Biochemist: The target is a tetratricopeptide repeat protein from Flavobacteriaceae: MKTKLTILFFALSSTLMVAQKKLADKFFENYAYIKATELYQEAVKKGDSSEHVLTRLGDCYYNNSKSKEAALWYGKAVNKYKNVNPEYLFKYIQTLRSLGNYEEADKWLAKF

The starting antibody Fv, numbered sequentially along each chain, is: VH: EVQLVESGGGLIQPGGSLRLSCAASGLTVSSNDMSWVRQAPGKGLEWVSVIYTGGNIYYADSVKGRFTISRDNSKNTLYLQMNSLRAEDTAVYYCARLQNSKDSWGQGTLVTVSS VL: DIQMTQSPSSLSASVGDRVTITCQASQDVAFFLNWYQQKPGKAPKLLIYDGSRLYTGVPSRFSGSGSGTDFTFTISSLQPEDIATYYCQQLLIAPLTFGQGTRLEIK

This is the structural model for those sequences.
């Protein structure tokens, strides 16, 4: 069975970064979390630190049962942004508890 | 070209107060993660505070409750209000944008706390 | 808080030598690790960001590798102008802690 990979990403520009993010969102919406992760991480490496990209990276790892990585990305999002959607705060707390980090989980639960 | 210019340093007695300013050009202070970093004479770099683009503010434990970071978006200026100054606060204070792929530092302003 | 442990604290090497400095984080920081060069009396300058990416205008003899908790900074062929103190910093979450620094001298 032949697999062809023809997606090629060259220049680091604002236009290319926007196109990569849109493509990552499409893969995410179609449950292709590994590909979405790669594109979102590239956006981060090019300077995108938006709440959207950070929480979507959390979701990508969360949906792949990668609790350690999910907690890392959710943690960065809730650390940087006020008033993150409570759904992501809940997922963060759940992820911390699944890792045995009950003290940090209780800290965030108490603050919100 | 990004430029960060600190001002407001000087000699102050223990218990005194001082406000540092960082005038920015080539970047928008409200759209970047802005930090203060200090370096005591002959010592390493110490992160002091950040105000994130997303609005959250954090302080090093050594300055918590005494220092306040803020910004004035109309002047594109970052501030550090330093109260209850101690001798161990003596350092060069740098204004910096500390983001992964984006890096900008001022040349620093010296704060000396001595009786 | 994430603690950053840098090794060695000081290092002497000859021009042309390969120099290696390590940085260990007390918990996983993914790729959020930068390396800075600081010369006396000057502000730090970014050399390597996101663990391994060369900052614009930085000579290619500088490199970084690693992710997670263990990071390495390398100068492939030491030059006289590379005398400086080198710092790592994690940028995952505040406090945005620096390593203690590595002072590099020429023999």
């Amino acid at each position: 069975m032949k697999t062809k990979l023809t997606i090629l990403f060259f220049a680091l520009s604002s236009t290319l970064m926007v196109a990569q993010k849109k493509l990552a969102d499409k893969f995410f919406e179609n449950y292709a979390y590994i590909k979405a992760t790669e594109l979102y991480q590239e956006a981060v490496k090019k300077g995108d630190s938006s709440e959207h990209v950070l929480t979507r990276l959390g979701d990508c790892y969360y949906n792949n049962s990668k609790s350690k990585e999910a907690a890392l990305w959710y943690g960065k999002a809730v650390n940087k942004y006020k008033n993150v959607n409570p759904e992501y705060l809940f997922k963060y707390i759940q992820t911390l508890r699944s890792l045995g980090n009950y003290e940090e989980a209780d800290k965030w639960l108490a603050k919100f | 070209e990004v430029q960060l210019v600190e001002s407001g340093g000087g000699l102050i007695q223990p218990g005194g107060s001082l406000r540092l300013s960082c005038a920015a050009s080539g970047l928008t202070v409200s759209s970047n993660d802005m930090s203060w970093v200090r370096q005591a004479p002959g010592k390493g770099l110490e992160w002091v505070s950040v105000i994130y683009t997303g609005g959250n503010i954090y302080y090093a434990d050594s300055v918590k409750g005494r220092f306040t970071i803020s910004r004035d978006n109309s002047k594109n200026t970052l501030y550090l209000q330093m109260n209850s100054l101690r001798a161990e606060d003596t350092a060069v204070y740098y204004c910096a944008r500390l983001q992964n792929s984006k890096d900008s530092w001022g040349q620093g302003t010296l704060v000396t706390v001595s009786s | 808080d994430i603690q950053m442990t840098q090794s060695p604290s000081s290092l002497s090497a000859s021009v042309g030598d390969r120099v290696t400095i390590t940085c260990q984080a007390s918990q996983d920081v993914a790729f959020f690790l930068n390396w800075y060069q600081q010369k006396p009396g000057k502000a730090p300058k970014l050399l390597i960001y996101d663990g391994s990416r060369l900052y614009t205008g930085v000579p290619s003899r500088f490199s970084g590798s690693g992710s997670g908790t263990d990071f390495t900074f390398t100068i492939s062929s030491l030059q006289p102008e590379d005398i400086a103190t080198y710092y790592c910093q994690q940028l995952l979450i505040a406090p945005l802690t620096f390593g203690q620094g590595t002072r590099l001298e020429i023999k």

Structural biologist: All structures and binding effects here are computational predictions, not experimental measurements.

Biochemist: Take heavy-chain Y58F with light-chain F32N/L91I/L92F. On the target, Tyr58 hydrogen-bonds to the Asn79 backbone, Phe32 rests against Val44, Trp73 and Lys76, and both leucines make backbone hydrogen bonds to Lys76. Which ranks higher, this variant or the starting baseline?

Structural biologist: The baseline is predicted to bind far more strongly. All three hydrogen bonds disappear, and Asn32 only grazes target Lys76. Phe58 reaches target Trp108, but that probably cannot offset the lost bonds and hydrophobic cover.

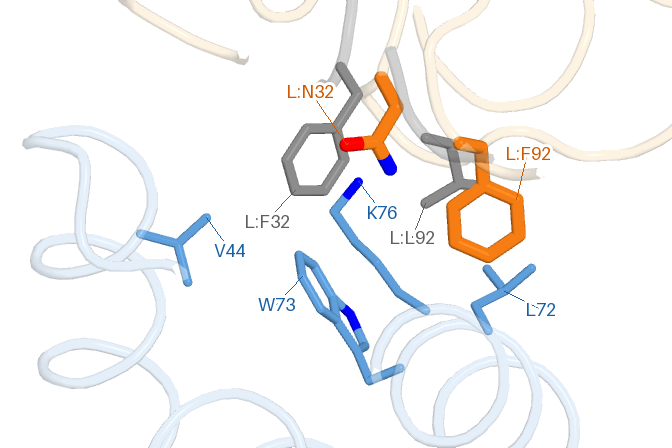
Light-chain L92F and F32N near target Val44, Leu72, Trp73 and Lys76, with old side chains gray, new ones orange and target residues blue. Only one of the repeated predictions is pictured each time, with dashes for its possible hydrogen bonds; the text counts only contacts that most of the models share.

Biochemist: Heavy-chain Asp33 forms a salt bridge with target Lys80, which heavy-chain Gly55 just brushes. Is D33W/G55Q a gain, loss or wash?

Structural biologist: A large predicted loss, with no reliable binding pose. Tryptophan cannot balance the lysine's charge, a plausible cause, though replacing the glycine may also strain the loop.

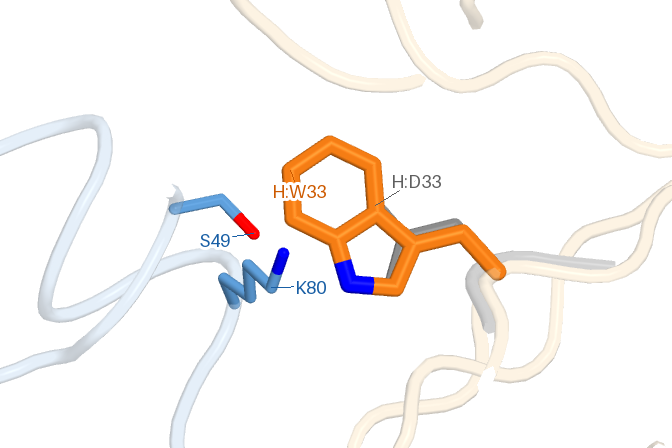
Heavy-chain D33W overlaid on the baseline pose, near target Ser49 and Lys80.

Biochemist: Does heavy-chain Q99A with light-chain F31W hold the target more firmly? Gln99 skims target Ser49, while Phe31 lies against target Gln41, Val44, Lys45 and Trp73.

Structural biologist: Yes, more firmly in the prediction, so this becomes the baseline. Trp31 keeps the same partners, and its larger ring may cover them better. Ala99 makes no stable contact. Elsewhere, light-chain Ala94 gains a backbone hydrogen bond to target Asn79, while light-chain Arg53 loses its salt bridge to target Glu42. Neither substitution can take sole credit.

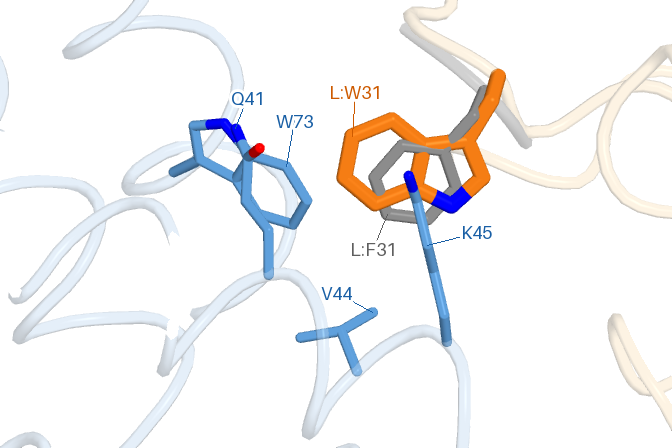
Light-chain F31W among target Gln41, Val44, Lys45 and Trp73.

Biochemist: Any benefit from light-chain D50S/R53W? Both original residues only graze target Lys45.

Structural biologist: None; it is a predicted liability. Ser50 gains a hydrogen bond to that lysine's backbone, but Trp53 finds little to rest on. Light-chain Ala94 and heavy-chain Tyr52 lose hydrogen bonds to target Asn79, which may outweigh the gain.

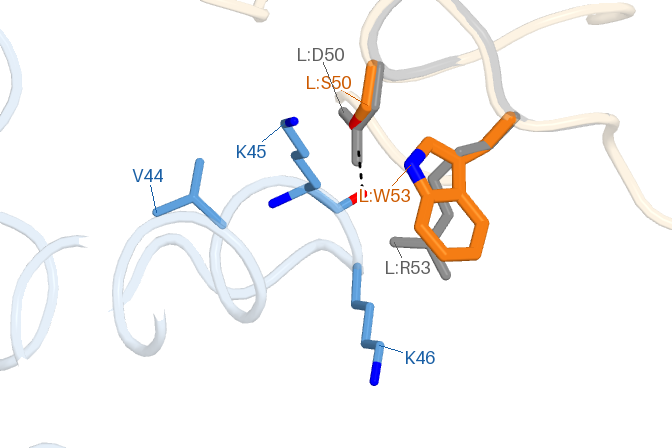
Light-chain R53W and D50S near target Val44, Lys45 and Lys46, with the old binder overlaid on the new pose.

Biochemist: How would you describe the impact of heavy-chain N100R with light-chain A94V? Asn100 lightly touches target Val44 and Lys45, and Ala94 has that bond to Asn79.

Structural biologist: Most likely very negative, as modelled, with no dependable pose. Arginine could be repelled by target Lys45, or branched valine could crowd target Asn79.

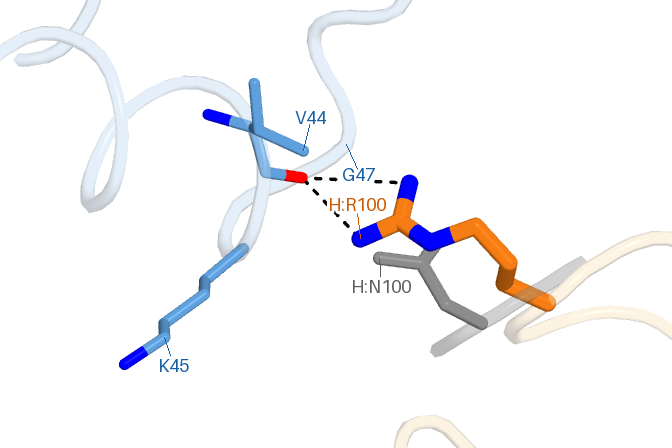
Heavy-chain N100R near target Val44, Lys45 and Gly47.

Biochemist: Rank light-chain D28H/F32L against the baseline. Asp28 sits against target Leu72, and Phe32 against target Val44, Trp73 and Lys76.

Structural biologist: Their predicted binding looks equivalent, so the baseline stays. His28 keeps target Leu72, and Leu32 keeps Trp73 and Lys76 but misses Val44. Polar contacts are both gained and lost elsewhere. Leucine seems large and hydrophobic enough to stand in for the ring.

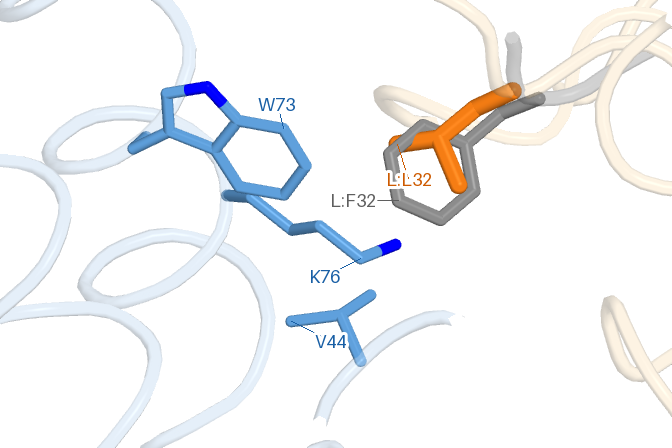
Light-chain F32L beside target Val44, Trp73 and Lys76.

Biochemist: Gain, loss or wash for heavy-chain Y58L with light-chain V29I? Tyr58 hydrogen-bonds to target Asn79, and Val29 is at the fringe of target Leu72.

Structural biologist: A predicted gain, and both carry forward. Leu58 gives up hydrogen bonding but nestles against target Asn79 and Trp108, while Ile29 remains peripheral. Light-chain Asp1 also gains a salt bridge to target Lys107. Hydrophobic contact with Trp108 may help, but Phe58 reached it too in a much poorer variant, so it is no guarantee.

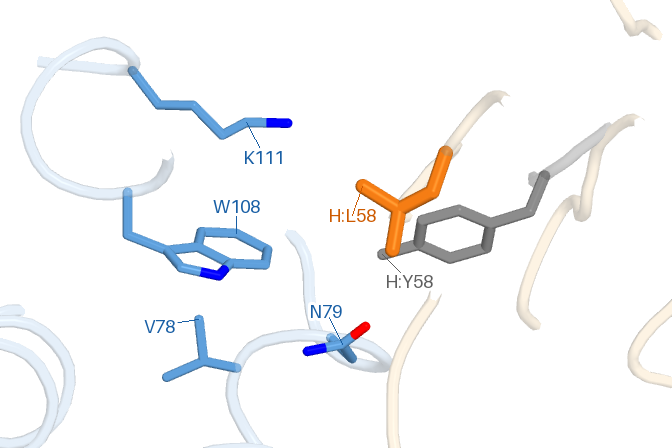
Heavy-chain Y58L near target Val78, Asn79, Trp108 and Lys111.

Biochemist: Is the target held more firmly with heavy-chain Y52V/G55R and light-chain F32P/L92F? On the target, Tyr52 lies against Asn79 and Lys80, Gly55 skims Lys80 and Lys82, Phe32 covers Val44, Trp73 and Lys76, and Leu92 meets Leu72 and Lys76.

Structural biologist: No, far less firmly by prediction, and no convincing pose emerges. Losing both aromatic rings while placing arginine near the target's lysines could explain it.

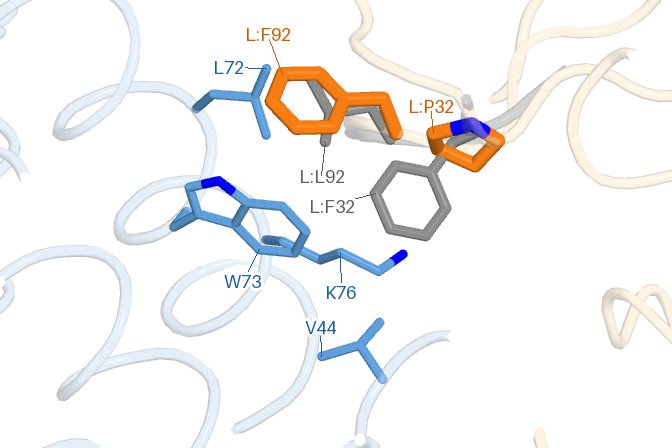
Light-chain L92F and F32P overlaid on the baseline pose, near target Val44, Leu72, Trp73 and Lys76.

Biochemist: Any benefit from heavy-chain G55E with light-chain R53D/L91G/P95K? Gly55 borders the target's lysines, Arg53 now hydrogen-bonds to the target's Lys45 backbone, Leu91 bonds to its Lys76, and Pro95 grazes its Lys107.

Structural biologist: None; it is a severe predicted liability, without a trustworthy pose. Acidic residues might seem suited to nearby lysines, but exchanging glycines and prolines can reshape loops, and Lys95 may repel target Lys107.

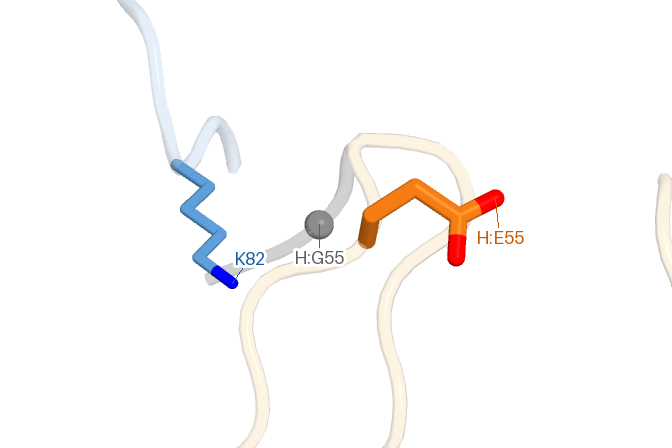
Heavy-chain G55E beside target Lys82.

Biochemist: What is the impact of heavy-chain T53S/N100S/S101G with light-chain S52D? Thr53 hydrogen-bonds to target Lys80; the others have no persistent target contact.

Structural biologist: Most likely positive, as computed, and this becomes the baseline. Ser53 keeps the bond, as its hydroxyl allows, and the others still make no lasting contact. Heavy-chain Asn56 adds packing against target Asn79, while light-chain Asp1 loses its salt bridge. These contacts don't clearly explain the gain.

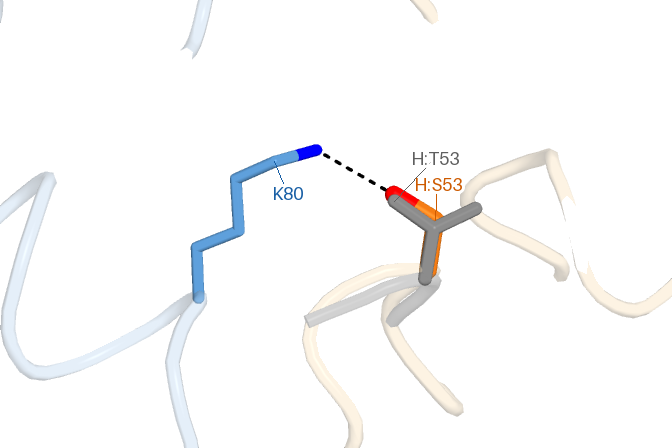
Heavy-chain T53S beside target Lys80.

Biochemist: Rank heavy-chain G54E with light-chain W31Q/I93T/A94N against the baseline. Gly54 bonds backbone to backbone with target Lys82, Trp31 covers the patch around target Val44, Ile93 meets target Gly75 and Asn79, and Ala94 bonds to that asparagine.

Structural biologist: The baseline is expected to bind much more strongly; the variant has no credible pose. Polar replacements probably sacrifice hydrophobic packing, and glutamate may disfavor the backbone shape that glycine allows.

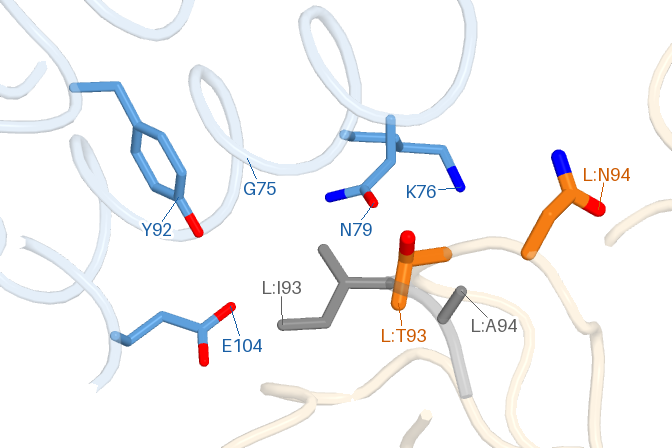
Light-chain I93T and A94N near target Gly75, Lys76, Asn79, Tyr92 and Glu104.

Biochemist: Gain, loss or wash for heavy-chain Y52L/S53P with light-chain I29K/L92F? Tyr52 and Ser53 engage target Lys80, Ile29 grazes target Leu72, and Leu92 rests on Leu72 and Lys76.

Structural biologist: A large predicted loss, with the pose unresolved. Proline lacks serine's hydroxyl, and leucine lacks tyrosine's flat face. L92F recurs in strongly disfavored variants, but always alongside other substitutions, so its share is uncertain.

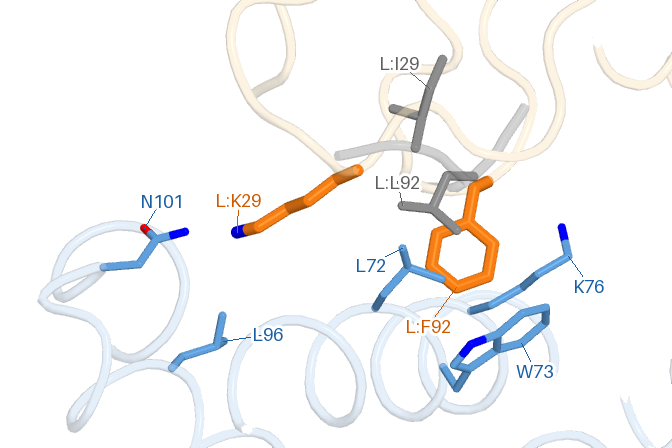
Light-chain L92F and I29K overlaid on the baseline pose, near target Leu72, Trp73, Lys76, Leu96 and Asn101.

Biochemist: Does heavy-chain D33N with light-chain A94G tighten binding? Asp33 pairs with target Lys80, and Ala94's backbone bonds to target Asn79.

Structural biologist: No, predicted binding is far weaker, with no reliable pose. Asparagine is nearly aspartate's shape but neutral, which suggests the charge matters. Glycine could also loosen the light-chain loop.

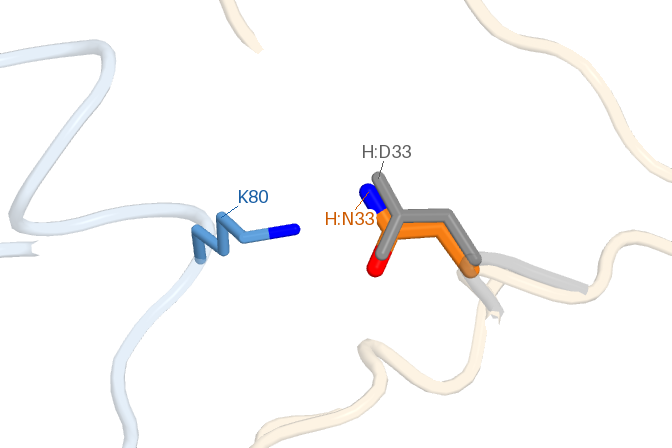
Heavy-chain D33N overlaid on the baseline pose, beside target Lys80.

Biochemist: Any benefit from heavy-chain D33G with light-chain I93L? Asp33 supplies that salt bridge, and Ile93 sits against target Gly75 and Asn79.

Structural biologist: None; the predicted penalty is large and the pose uncertain. Glycine, like tryptophan and asparagine, cannot form the salt bridge. That shared loss is the simplest explanation, although I93L may contribute.

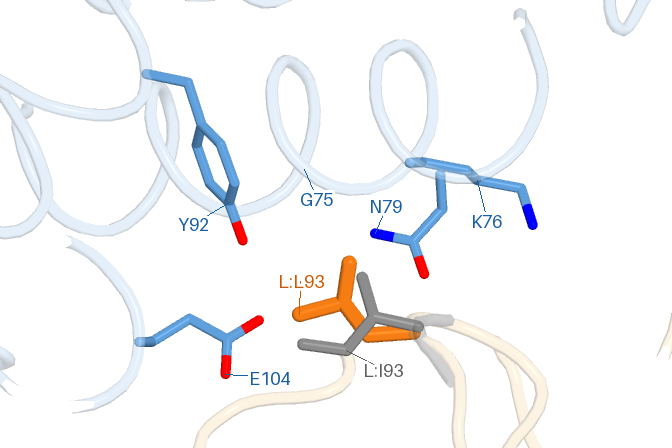
Light-chain I93L overlaid on the baseline pose, near target Gly75, Lys76, Asn79, Tyr92 and Glu104.

Biochemist: How about the impact of heavy-chain L58Y with light-chain W31F/F32V/R53S? Leu58 touches target Asn79 and Trp108, the two aromatics cover target Val44 and Trp73, and Arg53 bonds to target Lys45.

Structural biologist: Most likely strongly negative, by prediction. Tyr58 regains hydrogen bonds to target Asn79 but leaves Trp108. Phe31 keeps the same partners, Val32 retains only target Trp73, and Ser53 loses the bond. Valine may be too short where leucine sufficed, though two earlier adopted substitutions are also undone.

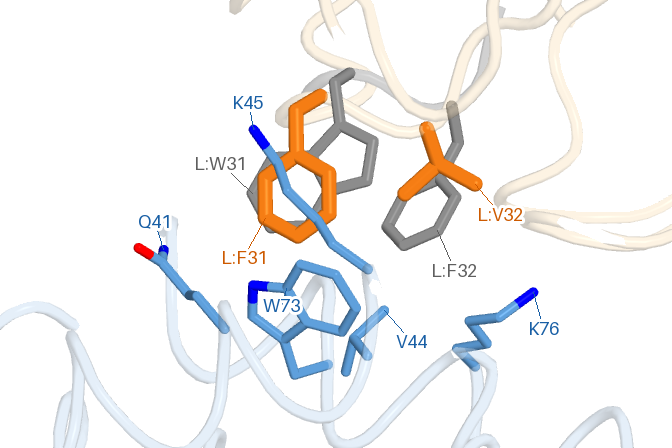
Light-chain W31F and F32V near target Gln41, Val44, Lys45, Trp73 and Lys76.

Biochemist: Rank heavy-chain Y52G/G55S/N56I with light-chain L92D against the baseline. Tyr52 and Gly55 flank target Lys80, Asn56 hydrogen-bonds to the backbone of target Val78, Asn79 and Lys80, and Leu92 meets target Leu72 and Lys76.

Structural biologist: The baseline is predicted to be much stronger, and the variant finds no convincing pose. Isoleucine's side chain cannot hydrogen-bond, glycine removes the ring, and aspartate likely suits target Leu72 poorly.

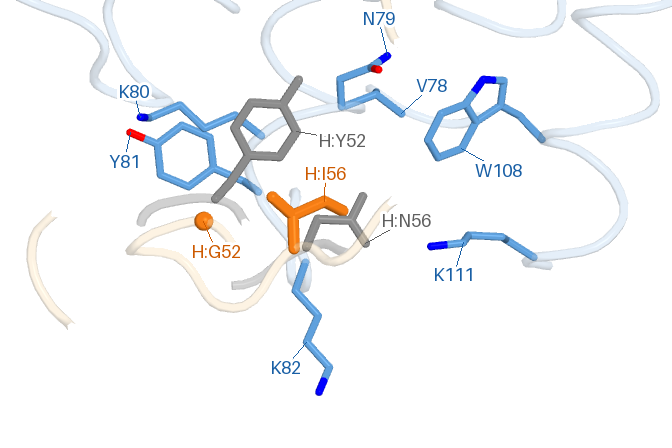
Heavy-chain N56I and Y52G overlaid on the baseline pose, near target Val78 through Lys82, Trp108 and Lys111.

Biochemist: Gain, loss or wash for heavy-chain N56D with light-chain W31H? Asn56 makes those backbone bonds, and Trp31 covers target Gln41, Val44, Lys45 and Trp73.

Structural biologist: A large predicted loss, without a dependable pose. Aspartate's side chain cannot donate hydrogen bonds to backbone carbonyls, and histidine is smaller and more polar than tryptophan. Either could be responsible.

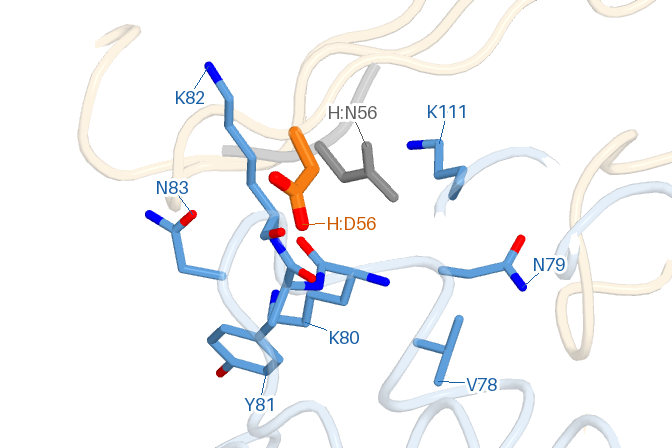
Heavy-chain N56D overlaid on the baseline pose, near target Val78 through Asn83 and Lys111.

Biochemist: Which design is best overall?

Structural biologist: The one carrying heavy-chain T53S/Y58L/Q99A/N100S/S101G and light-chain V29I/F31W/S52D. It is predicted to bind far better than the start, with a confidently modelled interface: VH: EVQLVESGGGLIQPGGSLRLSCAASGLTVSSNDMSWVRQAPGKGLEWVSVIYSGGNILYADSVKGRFTISRDNSKNTLYLQMNSLRAEDTAVYYCARLASGKDSWGQGTLVTVSS VL: DIQMTQSPSSLSASVGDRVTITCQASQDIAWFLNWYQQKPGKAPKLLIYDGDRLYTGVPSRFSGSGSGTDFTFTISSLQPEDIATYYCQQLLIAPLTFGQGTRLEIK

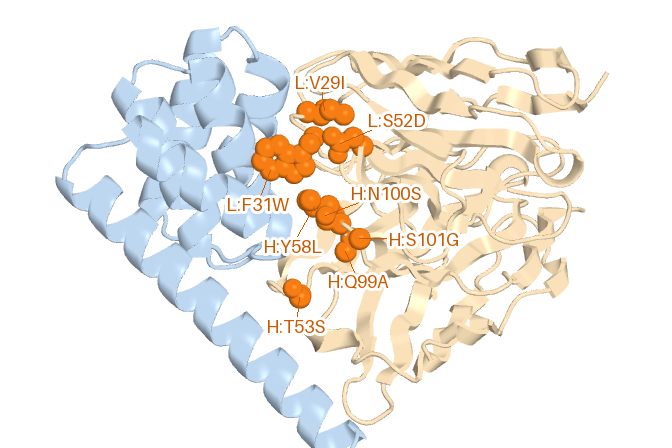
The final complex, with the target pale blue, the binder pale orange and side chains differing from the start as orange spheres.

Biochemist: What does this target want from a binder?

Structural biologist: Around the target's Asn79 to Lys82, the predictions favor precise polar contacts from the heavy chain: negatively charged Asp33 and a small hydroxyl at 53 for Lys80, and the Asn56 amide for the backbone. They favor keeping the Tyr52 ring and Gly54 and Gly55, with Leu58 reaching target Trp108.

On the target's helices, they favor hydrophobic cover from the light chain: tryptophan at 31 and phenylalanine, or perhaps leucine, at 32 over Val44 and Trp73, plus Leu92 against Leu72 and Ile93 against Gly75. Light-chain Leu91 and Ala94 add backbone bonds to target Lys76 and Asn79.

They disfavor neutralizing heavy-chain Asp33, replacing heavy-chain Asn56, putting small or polar residues at light-chain 31 and 32, and adding positive charge beside the target's lysines. Since substitutions always come in groups here, each single-position preference remains an inference.